Recognition of an ESAT-6-like protein by a helical minibinder

The target was an ESAT-6-like protein from Bacillota, a member of a family of small helical proteins. Its site ran along helices and took in a short stretch of loop, presenting aliphatic and aromatic side chains interspersed with polar and charged ones.

Target sequence: MALAYEMNTDMAFDTDALRQFGSKYGNIATDLRSMSEKLETCLKELKDNGWTTPAGTAFYKMVNTNWRDNIEKYADLLDTLREILQEAASQYDSLVENNIERTQI

Starting binder, 81 residues: GSRLIELLEELIEELEEDKKQVQEYEEELREEAKEKKSGDDEEDERFDKKALALAKSMLALMEELEQVAKIVIEMLEAAEE

The two are predicted to dock like this:
Amino acid sequence: MALAYEMNTDMAFDTDALRQFGSKYGNIATDLRSMSEKLETCLKELKDNGWTTPAGTAFYKMVNTNWRDNIEKYADLLDTLREILQEAASQYDSLVENNIERTQI
Amino acid sequence: GSRLIELLEELIEELEEDKKQVQEYEEELREEAKEKKSGDDEEDERFDKKALALAKSMLALMEELEQVAKIVIEMLEAAEE
Repeated sequence: MALAYEMNTDMAFDTDALRQFGSKYGNIATDLRSMSEKLETCLKELKDNGWTTPAGTAFYKMVNTNWRDNIEKYADLLDTLREILQEAASQYDSLVENNIERTQI
Repeated sequence: GSRLIELLEELIEELEEDKKQVQEYEEELREEAKEKKSGDDEEDERFDKKALALAKSMLALMEELEQVAKIVIEMLEAAEE
């Protein structure tokens, strides 16, 4: 009972936070995709012009072997999390409405 | 419910491992940029500086993502109780 009250209070306050974090996830997904494009363009220009350094070459290999696929996976996960957070906020609103309706019976 | 928490925990583990790897490359880029400051190759210094800035941006985004994932886990755990 006390835990359910605190959860309802937290969820009512956190409903706005859930929607804000959902929006933030979408923004981060956009930033990750933009960063992936920047990295690819910058490193390709440097490689095409013969500008390679040991640390830069290692960073380029890490980006090409792991991070290109991971960035897209992270961006897709963030879009999914935004959807889930928005759905959770809507389900919480419905749960509160159901509790009010049950009390009136 | 618990499937989402498992996905977020897996994401946090991947981010922690990836952050360590990027931090190692950031240190190598930083040390290499110091060597180039002796006026040897201006274009190599610009590349290292750009790569360093991108690595810092990657770390910042991964840290933000990890923190948000932890907060969402806390919210989901509270909702299950």

All structures and binding outcomes here were computed predictions, unsupported by any affinity measurement. Each mutant was made from, and compared with, the best design so far, called the template. Edits always refer to the binder. The first template, the starting design, could not be placed reliably on the target.

Q21E/L29V, in the binder's first helix, left the prediction essentially unchanged. Neither mutant nor template had a dependable binding mode, so the added charge and smaller hydrophobic group could not be interpreted through contacts. The template was kept.

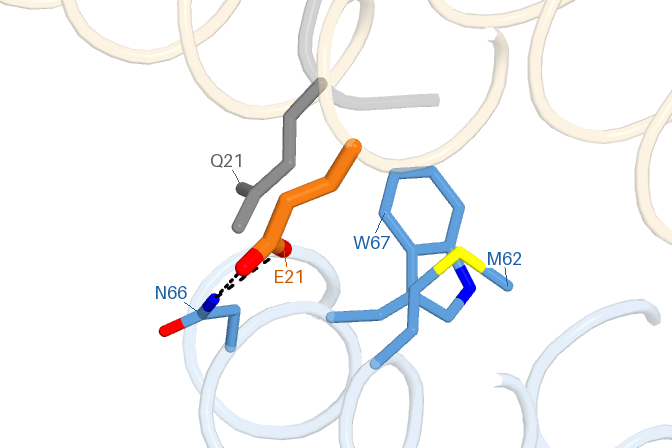
Q21E near target M62, N66 and W67, with the old side chain gray, the new one orange and target residues blue. In every panel, a dashed line is a polar contact in that particular model; the description keeps to bonds found in a majority of the models.

With L15I/K34A/V68A, the modelled interface improved, and this mutant became the template. A defined pose emerged in which binder I15 lay against target Y74. On the second helix, binder A68 packed against target Y25 and hydrogen-bonded to it through the backbone, while binder A34 made no consistent contact. The small alanine may have let the helix approach the tyrosine ring, although the three edits shared the credit.

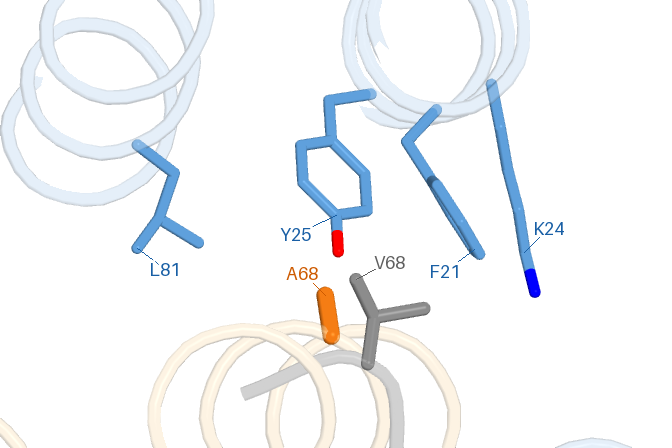
V68A beside target F21, K24, Y25 and L81.

D18S/I71M/V72W was strongly disfavored by the calculation, and the pose became uncertain. In the template, binder D18 hydrogen-bonded to target Y74, binder I71 rested on target F21, and binder V72 fitted against target Y25 and L81. Serine may have been too short for the hydrogen bond, or tryptophan too bulky for the valine's place.

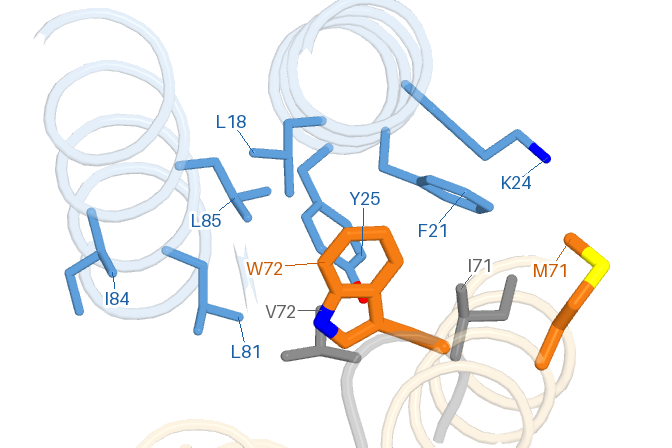
V72W and I71M with target F21, Y25, L81 and L85.

A55S was predicted to diminish binding sharply. Binder A55 had packed against target F59, and the mutant had no reliable placement. Since only a hydroxyl was added, the likely cause was a polar group entering a close, nonpolar contact without a partner to replace water.

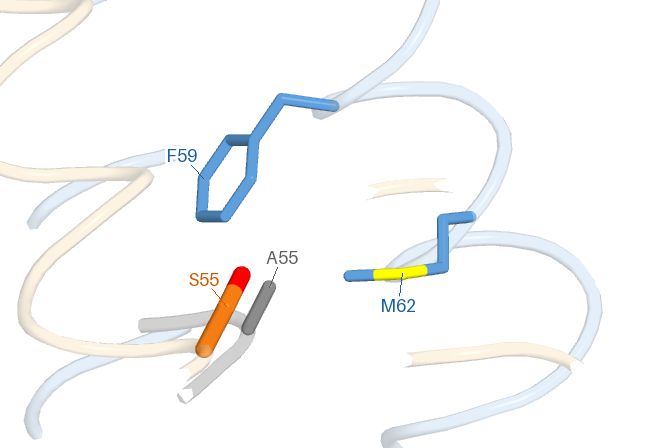
A55S next to target F59 and M62.

The modelled interface deteriorated with A68G, which also left the pose unresolved. Glycine kept the backbone that had hydrogen-bonded to target Y25 but lacked the methyl group for packing. Its flexibility may also have weakened the helix.

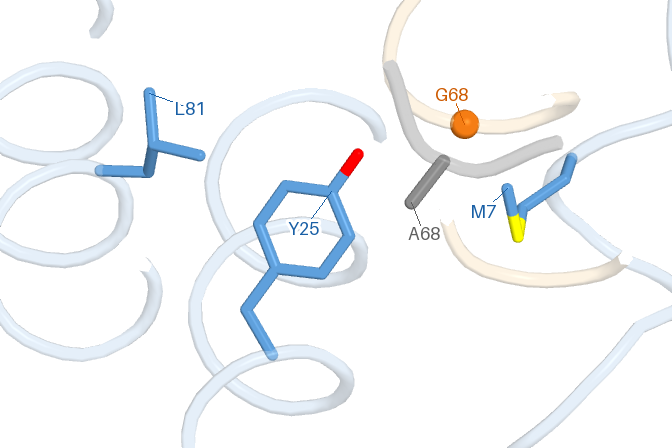
A68G with target M7, Y25 and L81.

The calculation disfavored I15M/E74R and found no dependable pose for it. Binder I15 had packed on target Y74, whereas binder E74 only grazed target A4 and N8. A flexible methionine may have fitted the ring less well, but the charge reversal could also have contributed.

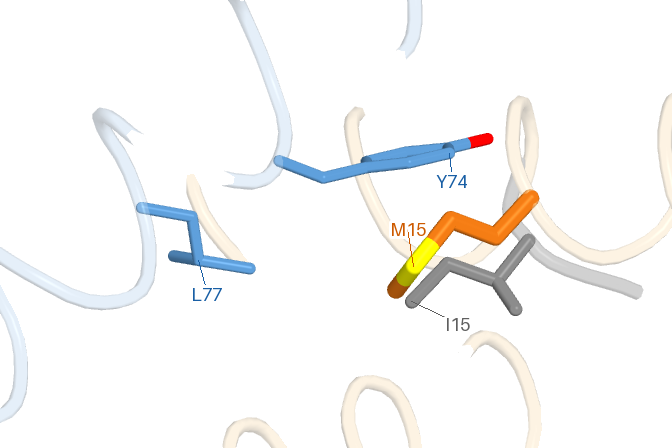
I15M beside target Y74 and L77.

For K50S, the modelled interface deteriorated greatly and the binder lost its defined position. Binder K50 had formed a salt bridge with target E45. Serine had neither the charge nor the reach for that pairing, and it lacked the long hydrocarbon stem with which lysine can cover a neighboring surface.

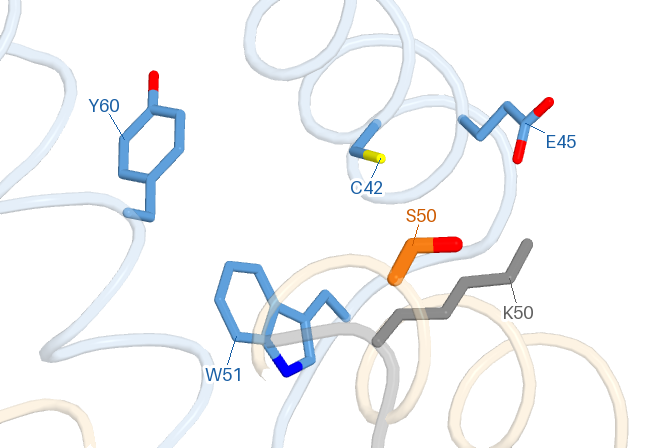
K50S near target C42, E45 and W51.

E14D/E32A/D48F was heavily disfavored by the calculation, with no trustworthy pose. Binder E14 had paired with target K73. Binder E32 and D48 had both hydrogen-bonded to target T53, and E32 also to the backbone of target A55 and G56. Removing two carboxylates from this polar cluster was a plausible cause, though not an isolated one.

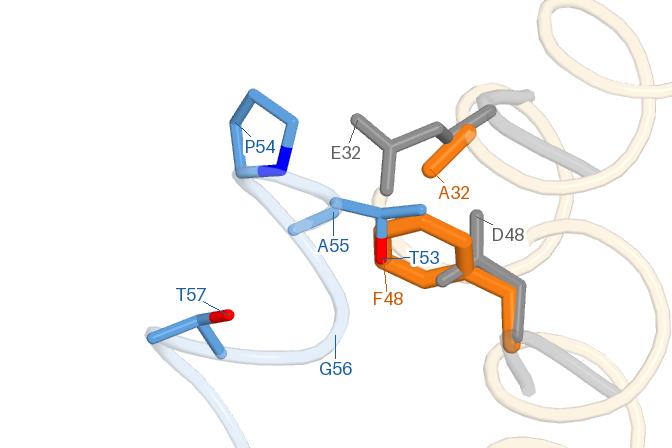
E32A and D48F, laid onto the template's pose, near target T53, P54, A55 and G56.

A large loss of binding was predicted for E14N/D18I/A51V, whose placement was again uncertain. Asparagine removed the charge that paired with target K73, and isoleucine could not repeat the hydrogen bond to target Y74. Valine added branching where binder A51 had sat against target F59 and Y60. Any of these could have been responsible.

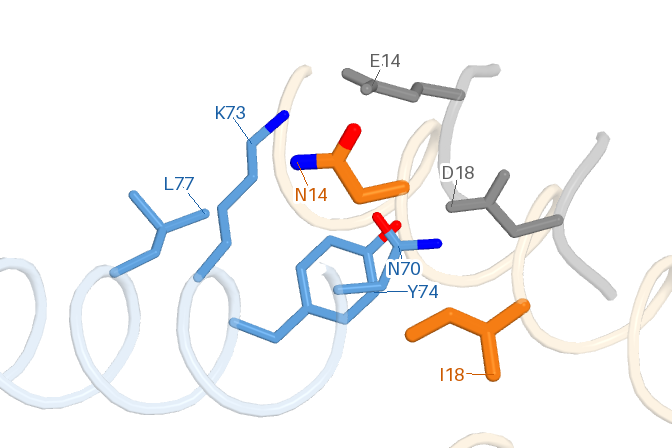
D18I and E14N with target N70, K73 and Y74.

With V22T/I71E, the modelled interface improved greatly, giving a new template with a shifted pose. Binder V22 had lacked a steady partner, but T22, similar in shape and bearing a hydroxyl, both packed on and hydrogen-bonded to target W67. Binder E71 kept the isoleucine's contact with target F21 and added a salt bridge to target K24 and a hydrogen bond to target Y25. Both edits thus supplied polar groups with partners, though their contributions were not separated.

Elsewhere, binder Q21 gained a hydrogen bond to target N66, and binder Y25 gained packing on target W67 and a hydrogen bond to the backbone of target A55. Binder L29 left target A55 and F59, and binder E32 lost its bond to target T53.

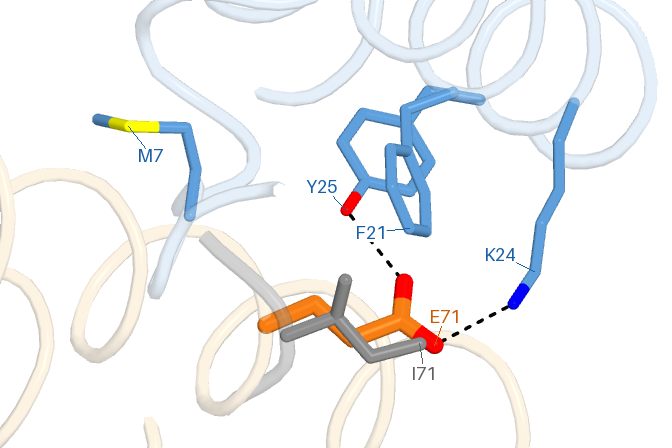
I71E among target F21, K24 and Y25.

I15L/F47S/A68S was predicted to diminish binding markedly. Binder L15 still met target Y74, and binder S68 added a hydrogen bond to target Y25, although binder E71 lost its own. Binder F47 had covered target L46 and W51, whereas serine hardly reached L46. Loss of that aromatic packing seemed the likeliest explanation.

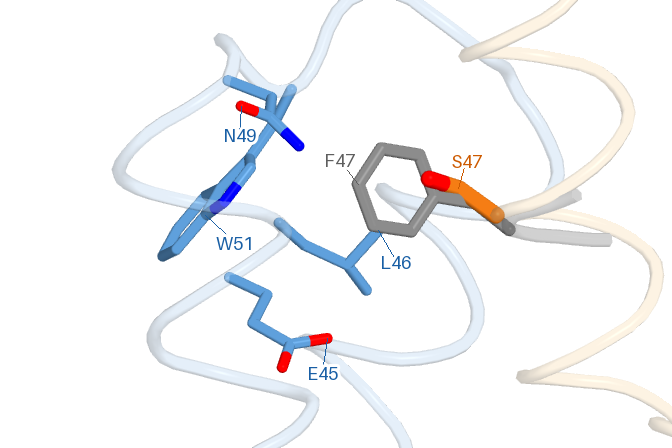
F47S beside target L46 and W51.

The single edit L65V was favored by the calculation and was carried into the template. Binder L65 had touched target Y74 and L78, but valine touched only Y74, and binder Y25 lost its hydrogen bond to the target A55 backbone. These losses did not explain the gain; perhaps the shorter side chain let the helices sit together more easily.

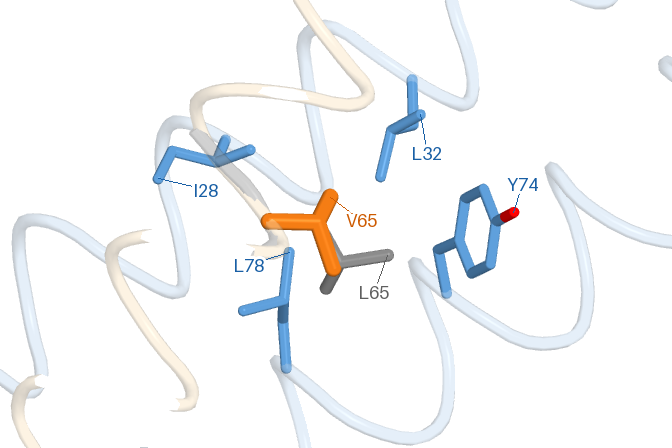
L65V with target I28, L32, Y74 and L78.

The modelled interface deteriorated severely with L29K/A68F, and no reliable pose remained. Binder L29 had no consistent partner in the template, whereas binder A68 lay close against target Y25. A phenyl ring there probably crowded the contact, though an effect of the lysine could not be excluded.

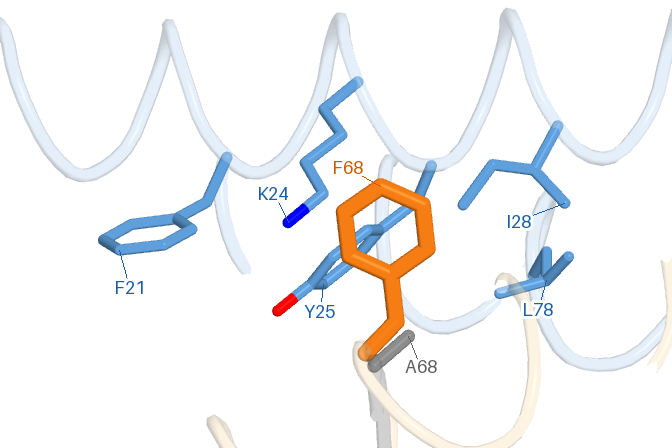
A68F, laid onto the template's pose, near target K24, Y25, I28 and L78.

Y25F/K50I/L54M made little difference to predicted binding and was not retained. Binder F25 kept the tyrosine's packing on target A58, F59, M62 and W67. Binder I50 gave up the salt bridge to target E45 and only brushed target C42. Binder M54 kept the leucine's contacts with target M35, L39, C42 and F59 and extended to K38 and W67. The salt bridge was therefore dispensable in this setting, possibly offset by the broader packing.

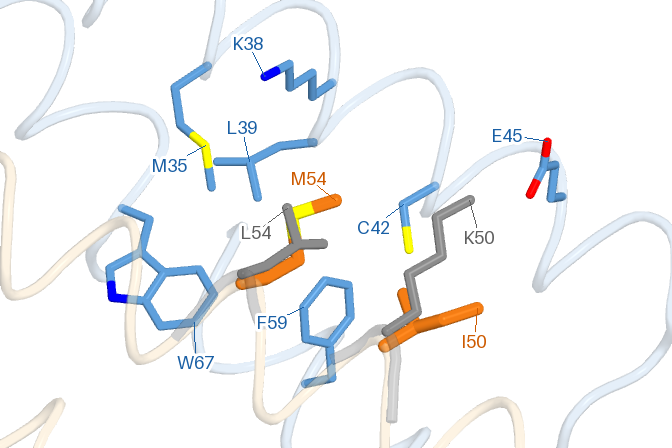
L54M and K50I with target M35, K38, L39, C42, E45 and F59.

The calculation was likewise indifferent to D44N, and the template stood. Binder D44 had only skimmed target T53, and asparagine skimmed both T53 and W51. Such a peripheral position apparently had little need of a charge.

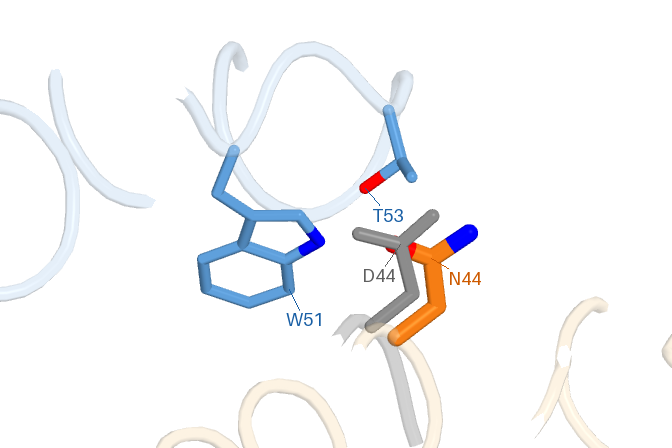
D44N near target W51 and T53.

E14D/D48F/A68M was predicted to diminish binding substantially. Binder D14 preserved the salt bridge to target K73. Binder F48 packed on target W51 and A55, where aspartate had only grazed A55. Binder M68 reached beyond target Y25 to I28 and L78 but lost the backbone hydrogen bond. Meanwhile, binder F47, M62 and M75 lost contact with target G56, Y74 and L85, respectively. The larger side chains may have won local contacts at the expense of the overall fit.

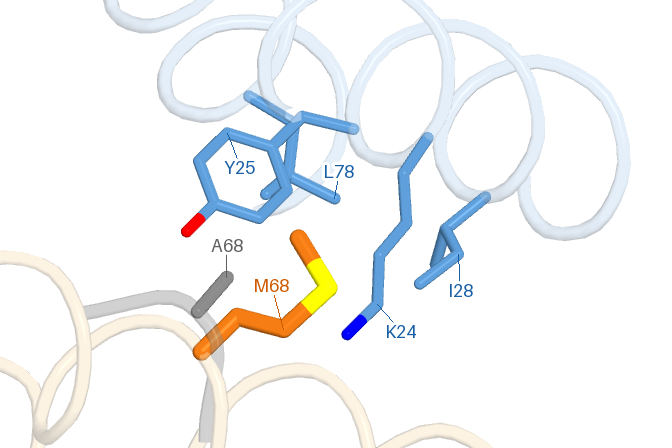
A68M with target K24, Y25, I28 and L78.

With D44Y/M58Y/M75F, the modelled interface was about as good as before, and the edits were not kept. Binder Y44 packed on target W51 and T53, and binder Y58 reproduced the methionine's contacts with target M35, W67 and I71. Binder F75 met target L18 in place of F21 and L85. Together, the three rings were accommodated without a net gain.

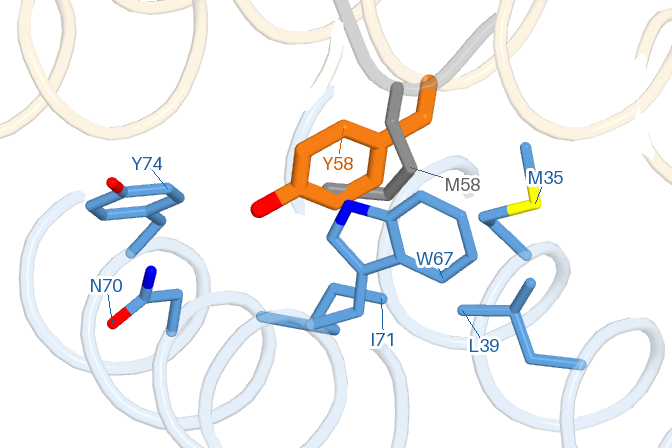
M58Y among target M35, W67, I71 and Y74.

The best design overall combined L15I/K34A/V68A, V22T/I71E and L65V. It had a confidently modelled interface and was predicted to bind far better than the start.

Final binder: GSRLIELLEELIEEIEEDKKQTQEYEEELREEAAEKKSGDDEEDERFDKKALALAKSMLALMEEVEQAAKEVIEMLEAAEE

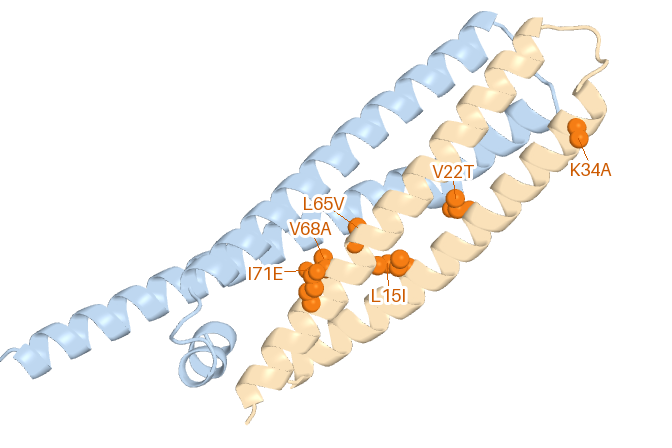
The final complex, with the target pale blue, the binder pale orange and side chains that differ from the start as orange spheres.

For this target, the predictions favored a closely fitted hydrophobic face bordered by paired polar groups. Binder Y25, F47, L54, M58 and L61 covered the target surface that included M35, L39, C42, L46, F59 and W67, with alternative large side chains tolerated at 25, 54 and 58 in combined mutants. Binder I15 and the compact V65 met target Y74, while binder V72 and M75 packed near target L81 and L85. Alanine was preferred at binder 55 and 68, against the target's aromatic rings.

The favored polar pairings were binder E14 with target K73, binder D18 with target N70 and Y74, binder T22 with target W67, and binder E71 with target K24 and Y25. Binder K50 paired with target E45, although isoleucine was tolerated there alongside other edits. The calculations argued against serine at binder 50 or 55 and glycine at 68. Less conclusively, since other edits accompanied them, they also argued against enlarging residue 68 or 72, removing the ring at 47, or giving up the aspartate at 18.